Side-chain edits in a minibinder against a staphylococcal L-rhamnose mutarotase

The chosen site on L-rhamnose mutarotase from Staphylococcaceae posed a problem of mixed chemistry. Its largely helical surface set acidic and basic side chains beside leucine, proline and aromatic rings, so a binder had to cover nonpolar groups while accommodating charges of both signs. All structures and outcomes described here were computed rather than measured.

Target sequence: MNKIANVMYVKKGCYEEYKKRHDLIWPEMKEMLKNHGVSNYHIYLNEKNGELFTVLDIENQSLYSEIANHKICQEWWDYMADIMYVNSDNSPKYQLLKEVFFLE

Starting binder, 79 residues: SNLRRYRRYQAAAERAYRALRRGGDGVRAARRELTRIFRKSPHLGASIAQHGLEDPRISRRDKAFFRRLLRDYRRVIRS

Co-folded model of the target and the binder:
Amino acid sequence: MNKIANVMYVKKGCYEEYKKRHDLIWPEMKEMLKNHGVSNYHIYLNEKNGELFTVLDIENQSLYSEIANHKICQEWWDYMADIMYVNSDNSPKYQLLKEVFFLE
Amino acid sequence: SNLRRYRRYQAAAERAYRALRRGGDGVRAARRELTRIFRKSPHLGASIAQHGLEDPRISRRDKAFFRRLLRDYRRVIRS
Repeated sequence: MNKIANVMYVKKGCYEEYKKRHDLIWPEMKEMLKNHGVSNYHIYLNEKNGELFTVLDIENQSLYSEIANHKICQEWWDYMADIMYVNSDNSPKYQLLKEVFFLE
Repeated sequence: SNLRRYRRYQAAAERAYRALRRGGDGVRAARRELTRIFRKSPHLGASIAQHGLEDPRISRRDKAFFRRLLRDYRRVIRS
């Protein structure tokens, strides 16, 4: 099991909407994530600037990399695109974060 | 816009949950509104139904309604 962390960005004025949409995460989206080895998925919002810090466990990188090609993921991106900063294909703009400390 | 539409669906779902928790005269209208959301946005409708099943304040009869919506959803996404 590997841990990944990223930062993504939600638009100002959309913080409550971001939470509501994730509270109502689509059953098919949730199932797809689980089937691709994702667990312990946390998203933390910095309310000062809209940074969304994600931390999650993955079974392996190969399985995780396939998520972006899944139709339900692309539909989820299209659904979320009006409240996030996104690339031209509606995938979220993000930066991969480096782990600098772990304490068991 | 999609944002305005989804905010409307979220508000309608919250009103419907409150009506189902109260019971009585508002239940029929709440079920119609939930069915309409499901038809327009099946993925979101399925989320709303699942949350309704998990709400301990909603009656067994109304949970059966949510189970029917989820069965319809699963038929649609598998076909």

In the starting model, the binder's first helix lay against target E17, K20, Y79 and D82, while its third helix met target D23 through P27, I72 and E75. Each mutant was made from, and compared with, the best design so far, called the template.

The Q10N/H51R change was predicted to hurt binding severely. Binder Q10 had hydrogen-bonded to target E17 and rested against K20, while binder H51 had bonded to the backbone of target D23 and touched L24. The mutant could not be placed reliably, and neither edit could be blamed separately.

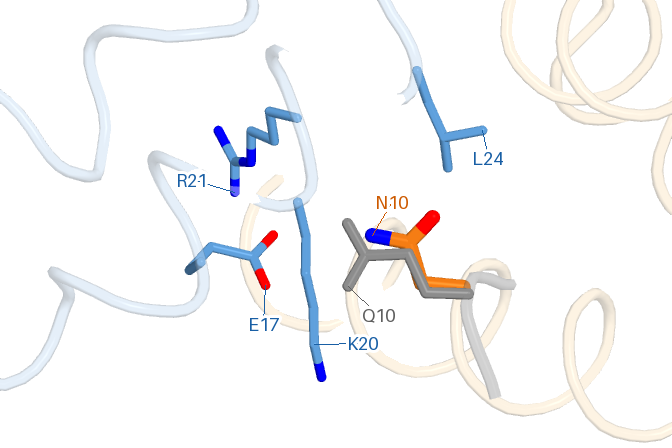
Q10N laid onto the template's pose near target E17, K20, R21 and L24, with the old side chain gray, the new one orange and target residues blue, as in all close-ups. The close-ups each come from a single predicted structure, whose polar contacts are dashed; the description keeps to bonds found in a majority of the models.

For A46G, the predicted effect was a much looser hold on the target. Removing this methyl group from the third helix left little contact with target P27, and the binder shifted. Binder E14 gained a salt bridge to target K20, but binder L3 and Q10 lost their hydrogen bonds to target D82 and E17, respectively.

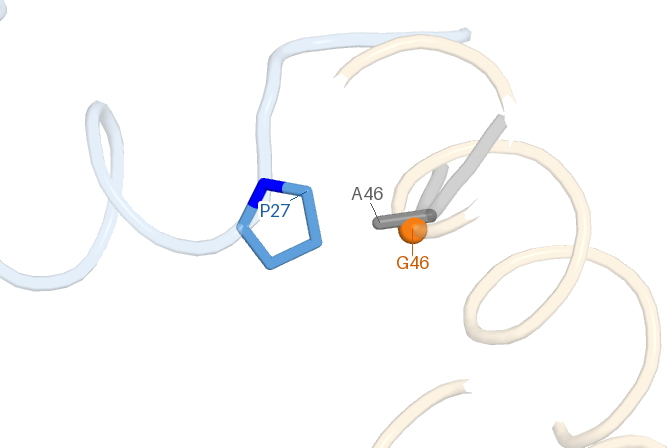
A46G beside target P27.

With N2D/Q10Y, the modelled hold loosened greatly. Binder position 2 lost its slight contact with target D82, and the tyrosine lay against target L24 instead of bonding to E17. In the shifted pose, binder L3 left target E17 and D82 for Y79. Repulsion between the two aspartates or the ring's bulk might have contributed, but the edits were not separated.

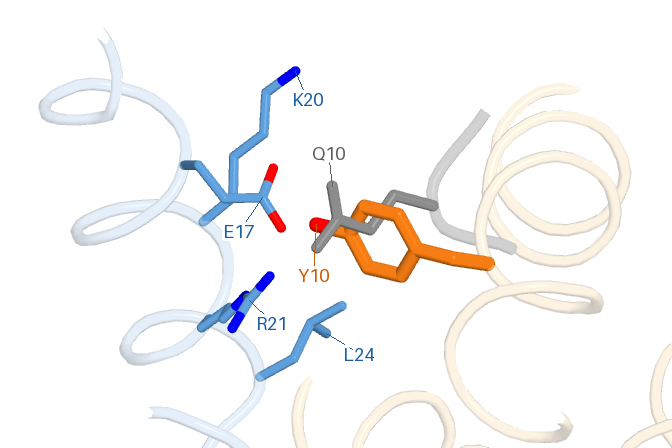
Q10Y with target E17, K20, R21 and L24.

The H51L mutant was expected to bind far less well than the template. Leucine could not replace histidine's hydrogen bond to the backbone of target D23, and it only grazed L24. The binder moved and the first helix lost hydrogen bonds too, suggesting that this polar contact helped to fix the pose.

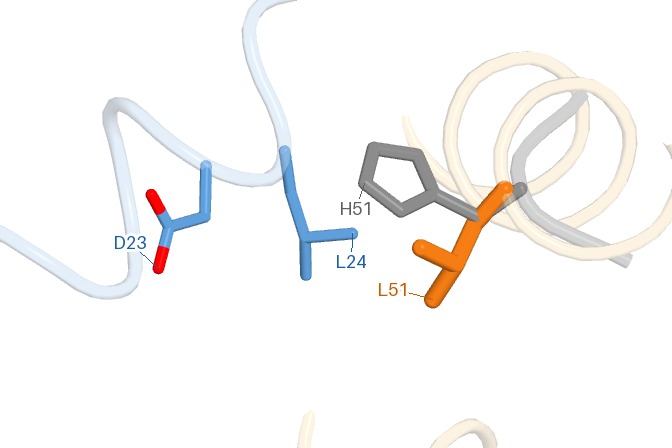
H51L beside target D23 and L24.

The S47Y change was predicted to hurt binding badly, leaving no dependable pose. The small serine in the binder's third helix had nestled against target L24 and hydrogen-bonded to the backbone of L24 and I25. Tyrosine probably could neither fit so close nor put its hydroxyl in the same place.

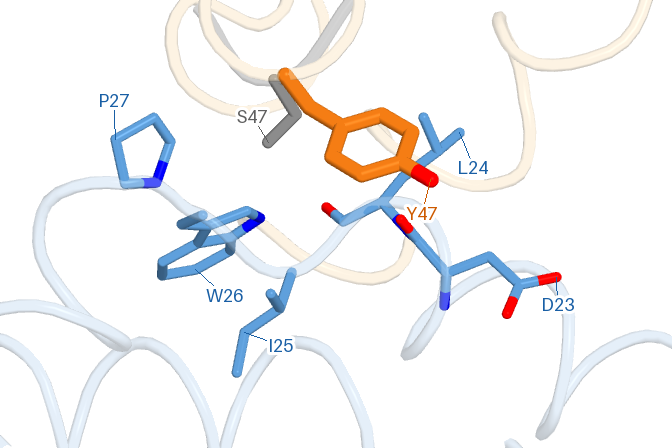
S47Y laid onto the template's pose near target D23, L24, I25, W26 and P27.

For N2H, the computed hold was much looser. The asparagine near the binder's N-terminus had only brushed target D82, and histidine made no lasting contact. So small a difference did not explain so large a drop.

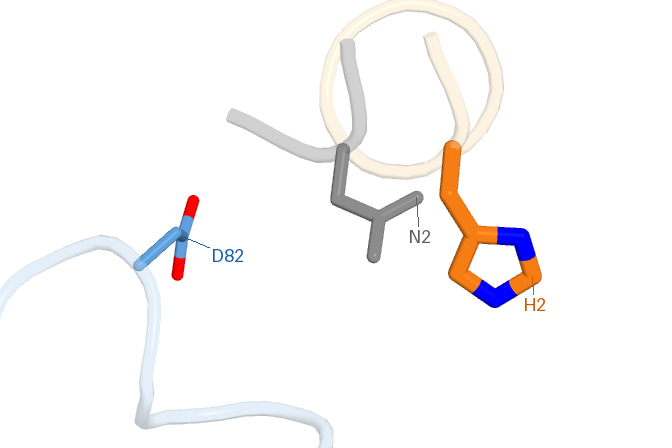
N2H near target D82.

With A46F, the predicted hold loosened sharply, and no reliable pose emerged. Alanine had sat directly against target P27, where there was probably too little room for a phenyl ring.

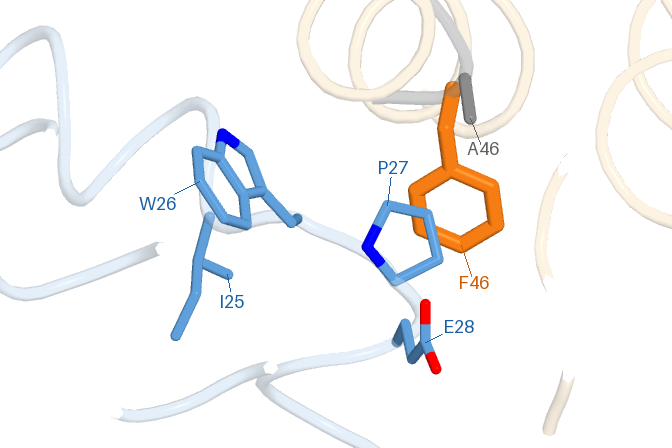
A46F laid onto the template's pose near target I25, W26, P27 and E28.

The Y6V/F38H mutant was expected to bind better, and it became the template. Tyrosine in the binder's first helix had touched target Y79, whereas valine met both Y79 and W26, although binder H43 and H51 lost contact with target I72 and L24, respectively. Position 38, in the second helix, had no persistent target contact before or after. A compact branched side chain may have suited the two aromatic rings, but neither edit was tested alone.

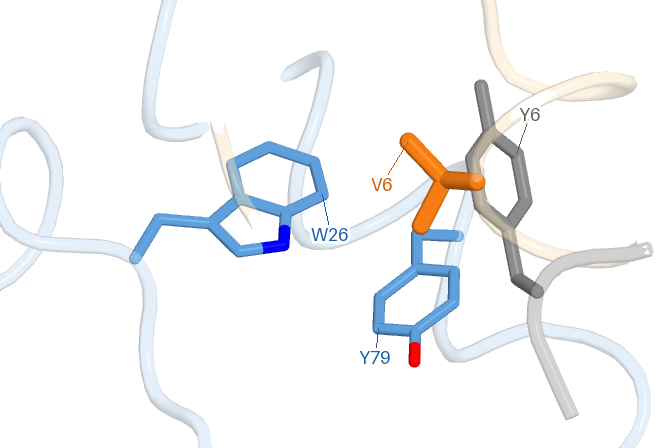
Y6V with target W26 and Y79, the old binder laid onto the new pose.

The A46L change was predicted to hurt binding greatly. Leucine lay against target W26 instead of P27, and the binder shifted, breaking the hydrogen bonds from binder S47 to the target L24 backbone and from binder Q10 to target E17. As with phenylalanine, added bulk seemed incompatible with the original seating.

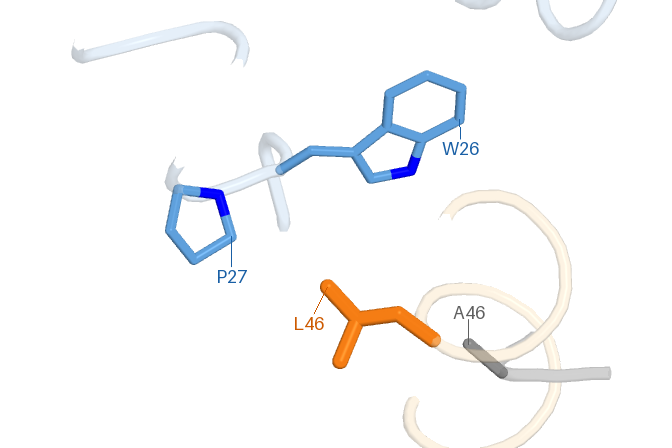
A46L with target W26 and P27, the old binder laid onto the new pose.

For L44M, the modelled hold was looser. Leucine in the binder's third helix had covered target L24, while methionine only skimmed W26 and Y79. Binder H43 regained target I72, but that apparently did not make up for the lost packing between leucines.

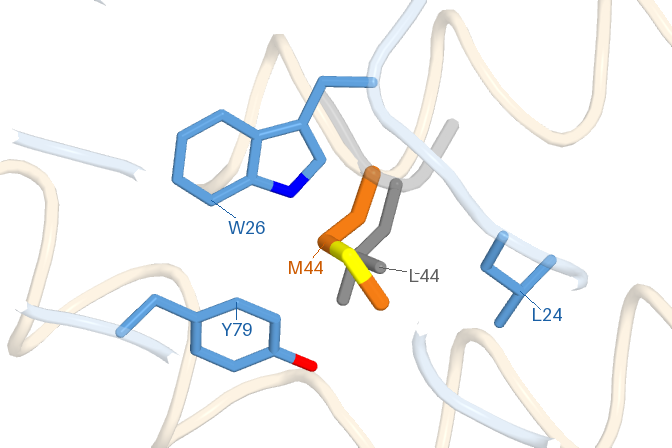
L44M with target L24, W26 and Y79.

With Y73F, the predicted hold loosened greatly, and the binder could not be placed with confidence. Y73, in the binder's fourth helix, had rested on target P27. Phenylalanine kept the ring, which implicated the hydroxyl, although this template's contacts showed no role for it.

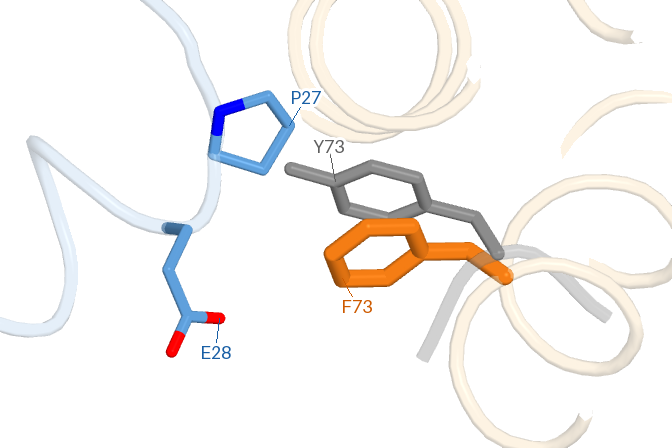
Y73F laid onto the template's pose near target P27 and E28.

The A13V mutant was expected to bind far less well than the template. Alanine in the binder's first helix had just reached target L24, and valine made no steady contact. Binder H43 and H51 recovered their packing on target I72 and L24, so the contacts did not explain the decline. Valine's lower helix propensity was one possible cause.

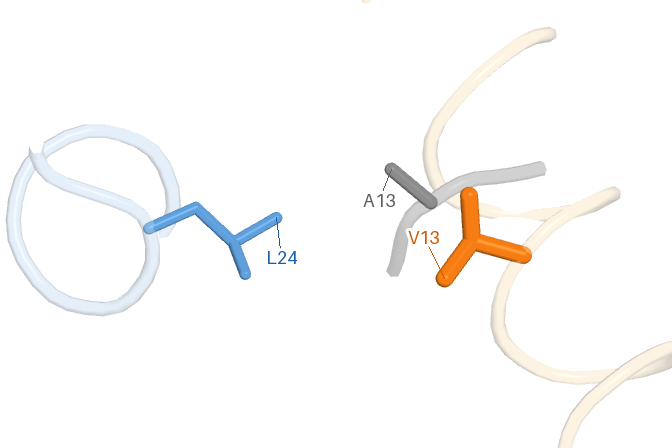
A13V near target L24.

The H43R change was predicted to hurt binding. Arginine in the binder's third helix kept histidine's contact with target W26 and added a salt bridge to E75, but binder Q10 lost its hydrogen bond to target E17. An exposed ion pair may have been too little compensation.

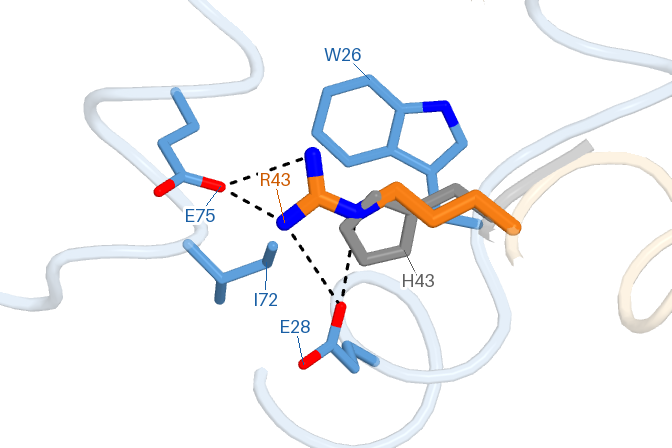
H43R with target W26, E28, I72 and E75.

For E54P, the computed hold was far looser, with no trustworthy pose. Binder E54 had formed a salt bridge with target K30. Proline removed that charge and, lacking a backbone NH, may also have distorted the third helix.

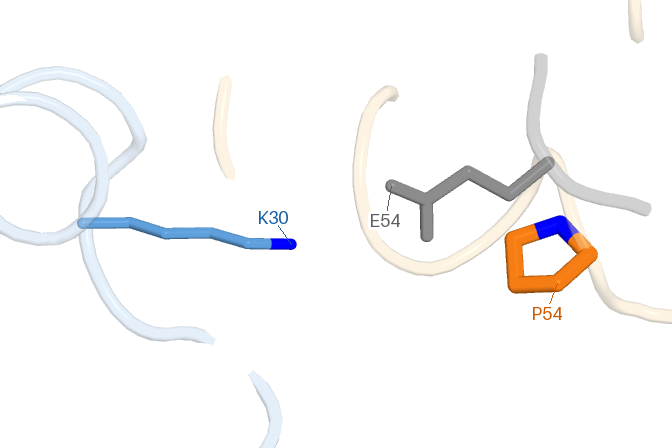
E54P laid onto the template's pose near target K30.

With A46G, now on the Y6V/F38H background, the predicted hold tightened, and the edit was carried forward. Glycine again made little contact with target P27, but no shift in pose accompanied it. Binder L70 gained contact with P27, and binder R74 formed a salt bridge with target E28. Losing the methyl may have let the fourth helix approach, though the earlier drop with the same edit showed that any benefit depended on the surrounding sequence.

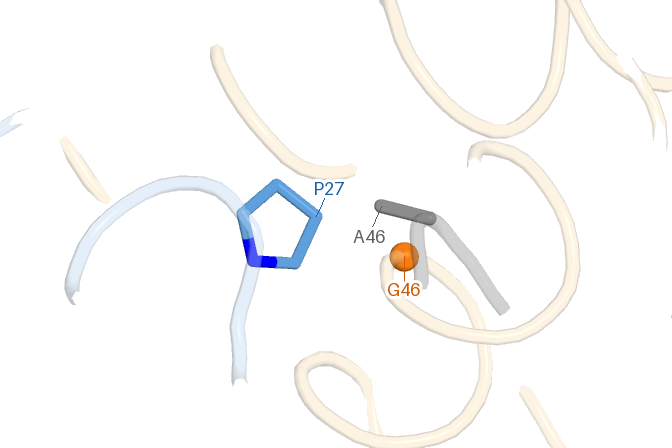
A46G beside target P27, on the Y6V/F38H background.

The Q10R mutant was expected to bind better, and it became the template. Arginine replaced glutamine's hydrogen bond to target E17 with a salt bridge, and its long side chain lay along K20 and L24. Binder H43 also gained a hydrogen bond to target E75. These gains apparently outweighed the nearby positive charges of target K20 and R21 and the loss of binder E14's salt bridge to K20.

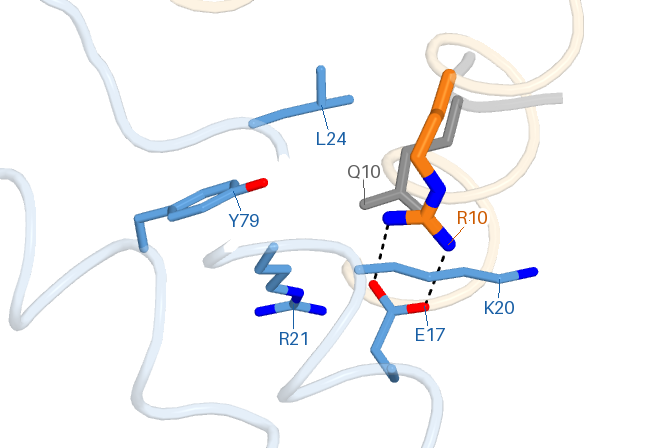
Q10R with target E17, K20, R21, L24 and Y79.

The Y73F change, repeated on this template, was predicted to hurt binding severely and again gave no reliable pose. Here binder Y73 had lain against target P27 and E28 and hydrogen-bonded to the E28 backbone. Phenylalanine could not supply that bond, offering a plausible reason for the hydroxyl's importance.

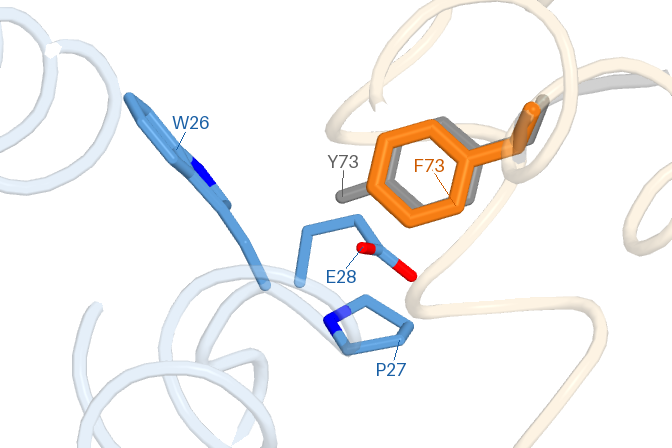
Y73F laid onto the template's pose near target W26, P27 and E28.

For R7Y, the predicted hold was looser. Tyrosine in the binder's first helix still touched target E17 but gave up arginine's salt bridge, suggesting that this carboxylate was better served by a countercharge than by a ring.

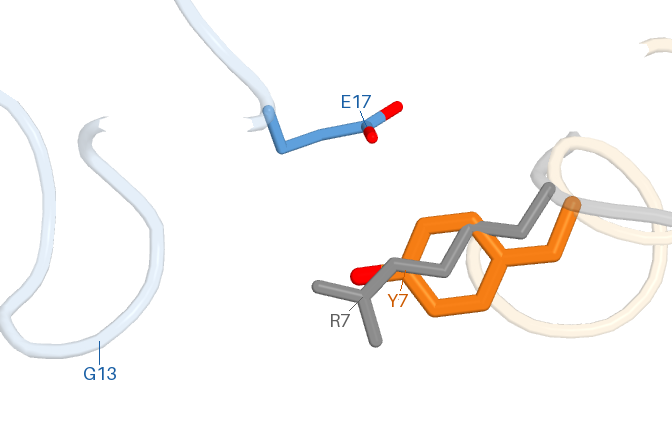
R7Y with target G13 and E17.

With D62S, the modelled hold was essentially unchanged, and the template was kept. Neither side chain at this position in the binder's fourth helix made sustained contact with the target, consistent with the neutral result.

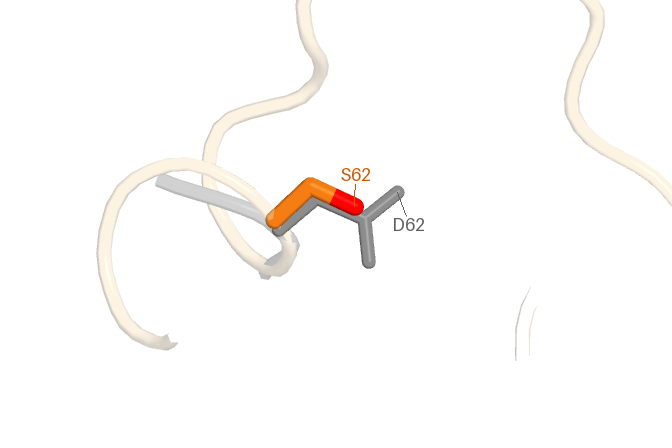
D62S, with no target residue close enough to be drawn.

The best design overall carried Y6V/Q10R/F38H/A46G. It had a confidently modelled interface and was predicted to bind far better than the starting binder.

Final binder sequence: SNLRRVRRYRAAAERAYRALRRGGDGVRAARRELTRIHRKSPHLGGSIAQHGLEDPRISRRDKAFFRRLLRDYRRVIRS

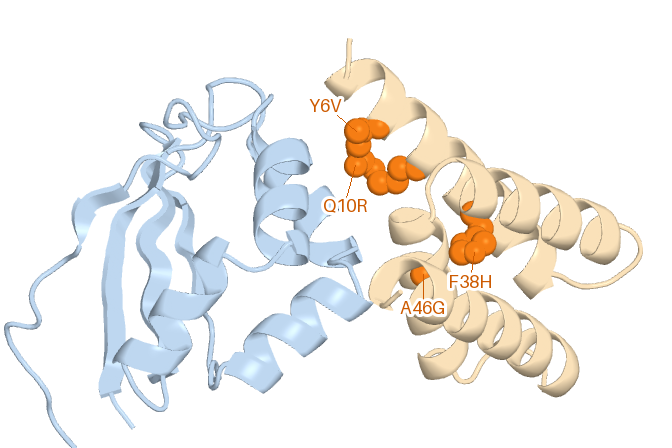
The final complex, with the target pale blue, the binder pale orange and side chains that differ from the start as orange spheres.

Taken together, the predictions favored a binder that met the target's acidic residues with arginines: R7 and R10 at target E17, and R74 and R78 at target E28, although the latter pair was never edited. They also favored polar groups able to reach the target backbone, namely the small S47 at target L24 and I25, H51 at D23, and the Y73 hydroxyl at E28. Nonpolar contact came from binder V6 at target Y79, introduced together with H38, and from binder L70 and Y73 at target P27. Leucine was preferred to methionine at binder position 44, and histidine to arginine at 43, beside target W26 and E75. Binder N2 and L3 held target D82 in the final model.

Binder position 46 needed to stay small, with glycine preferred only once Y6V/F38H was present. The predictions argued against bulk at binder positions 46 and 47, histidine at 2, valine at 13, proline in place of E54, and edits that removed a hydrogen bond to the target backbone or a salt bridge to target E17.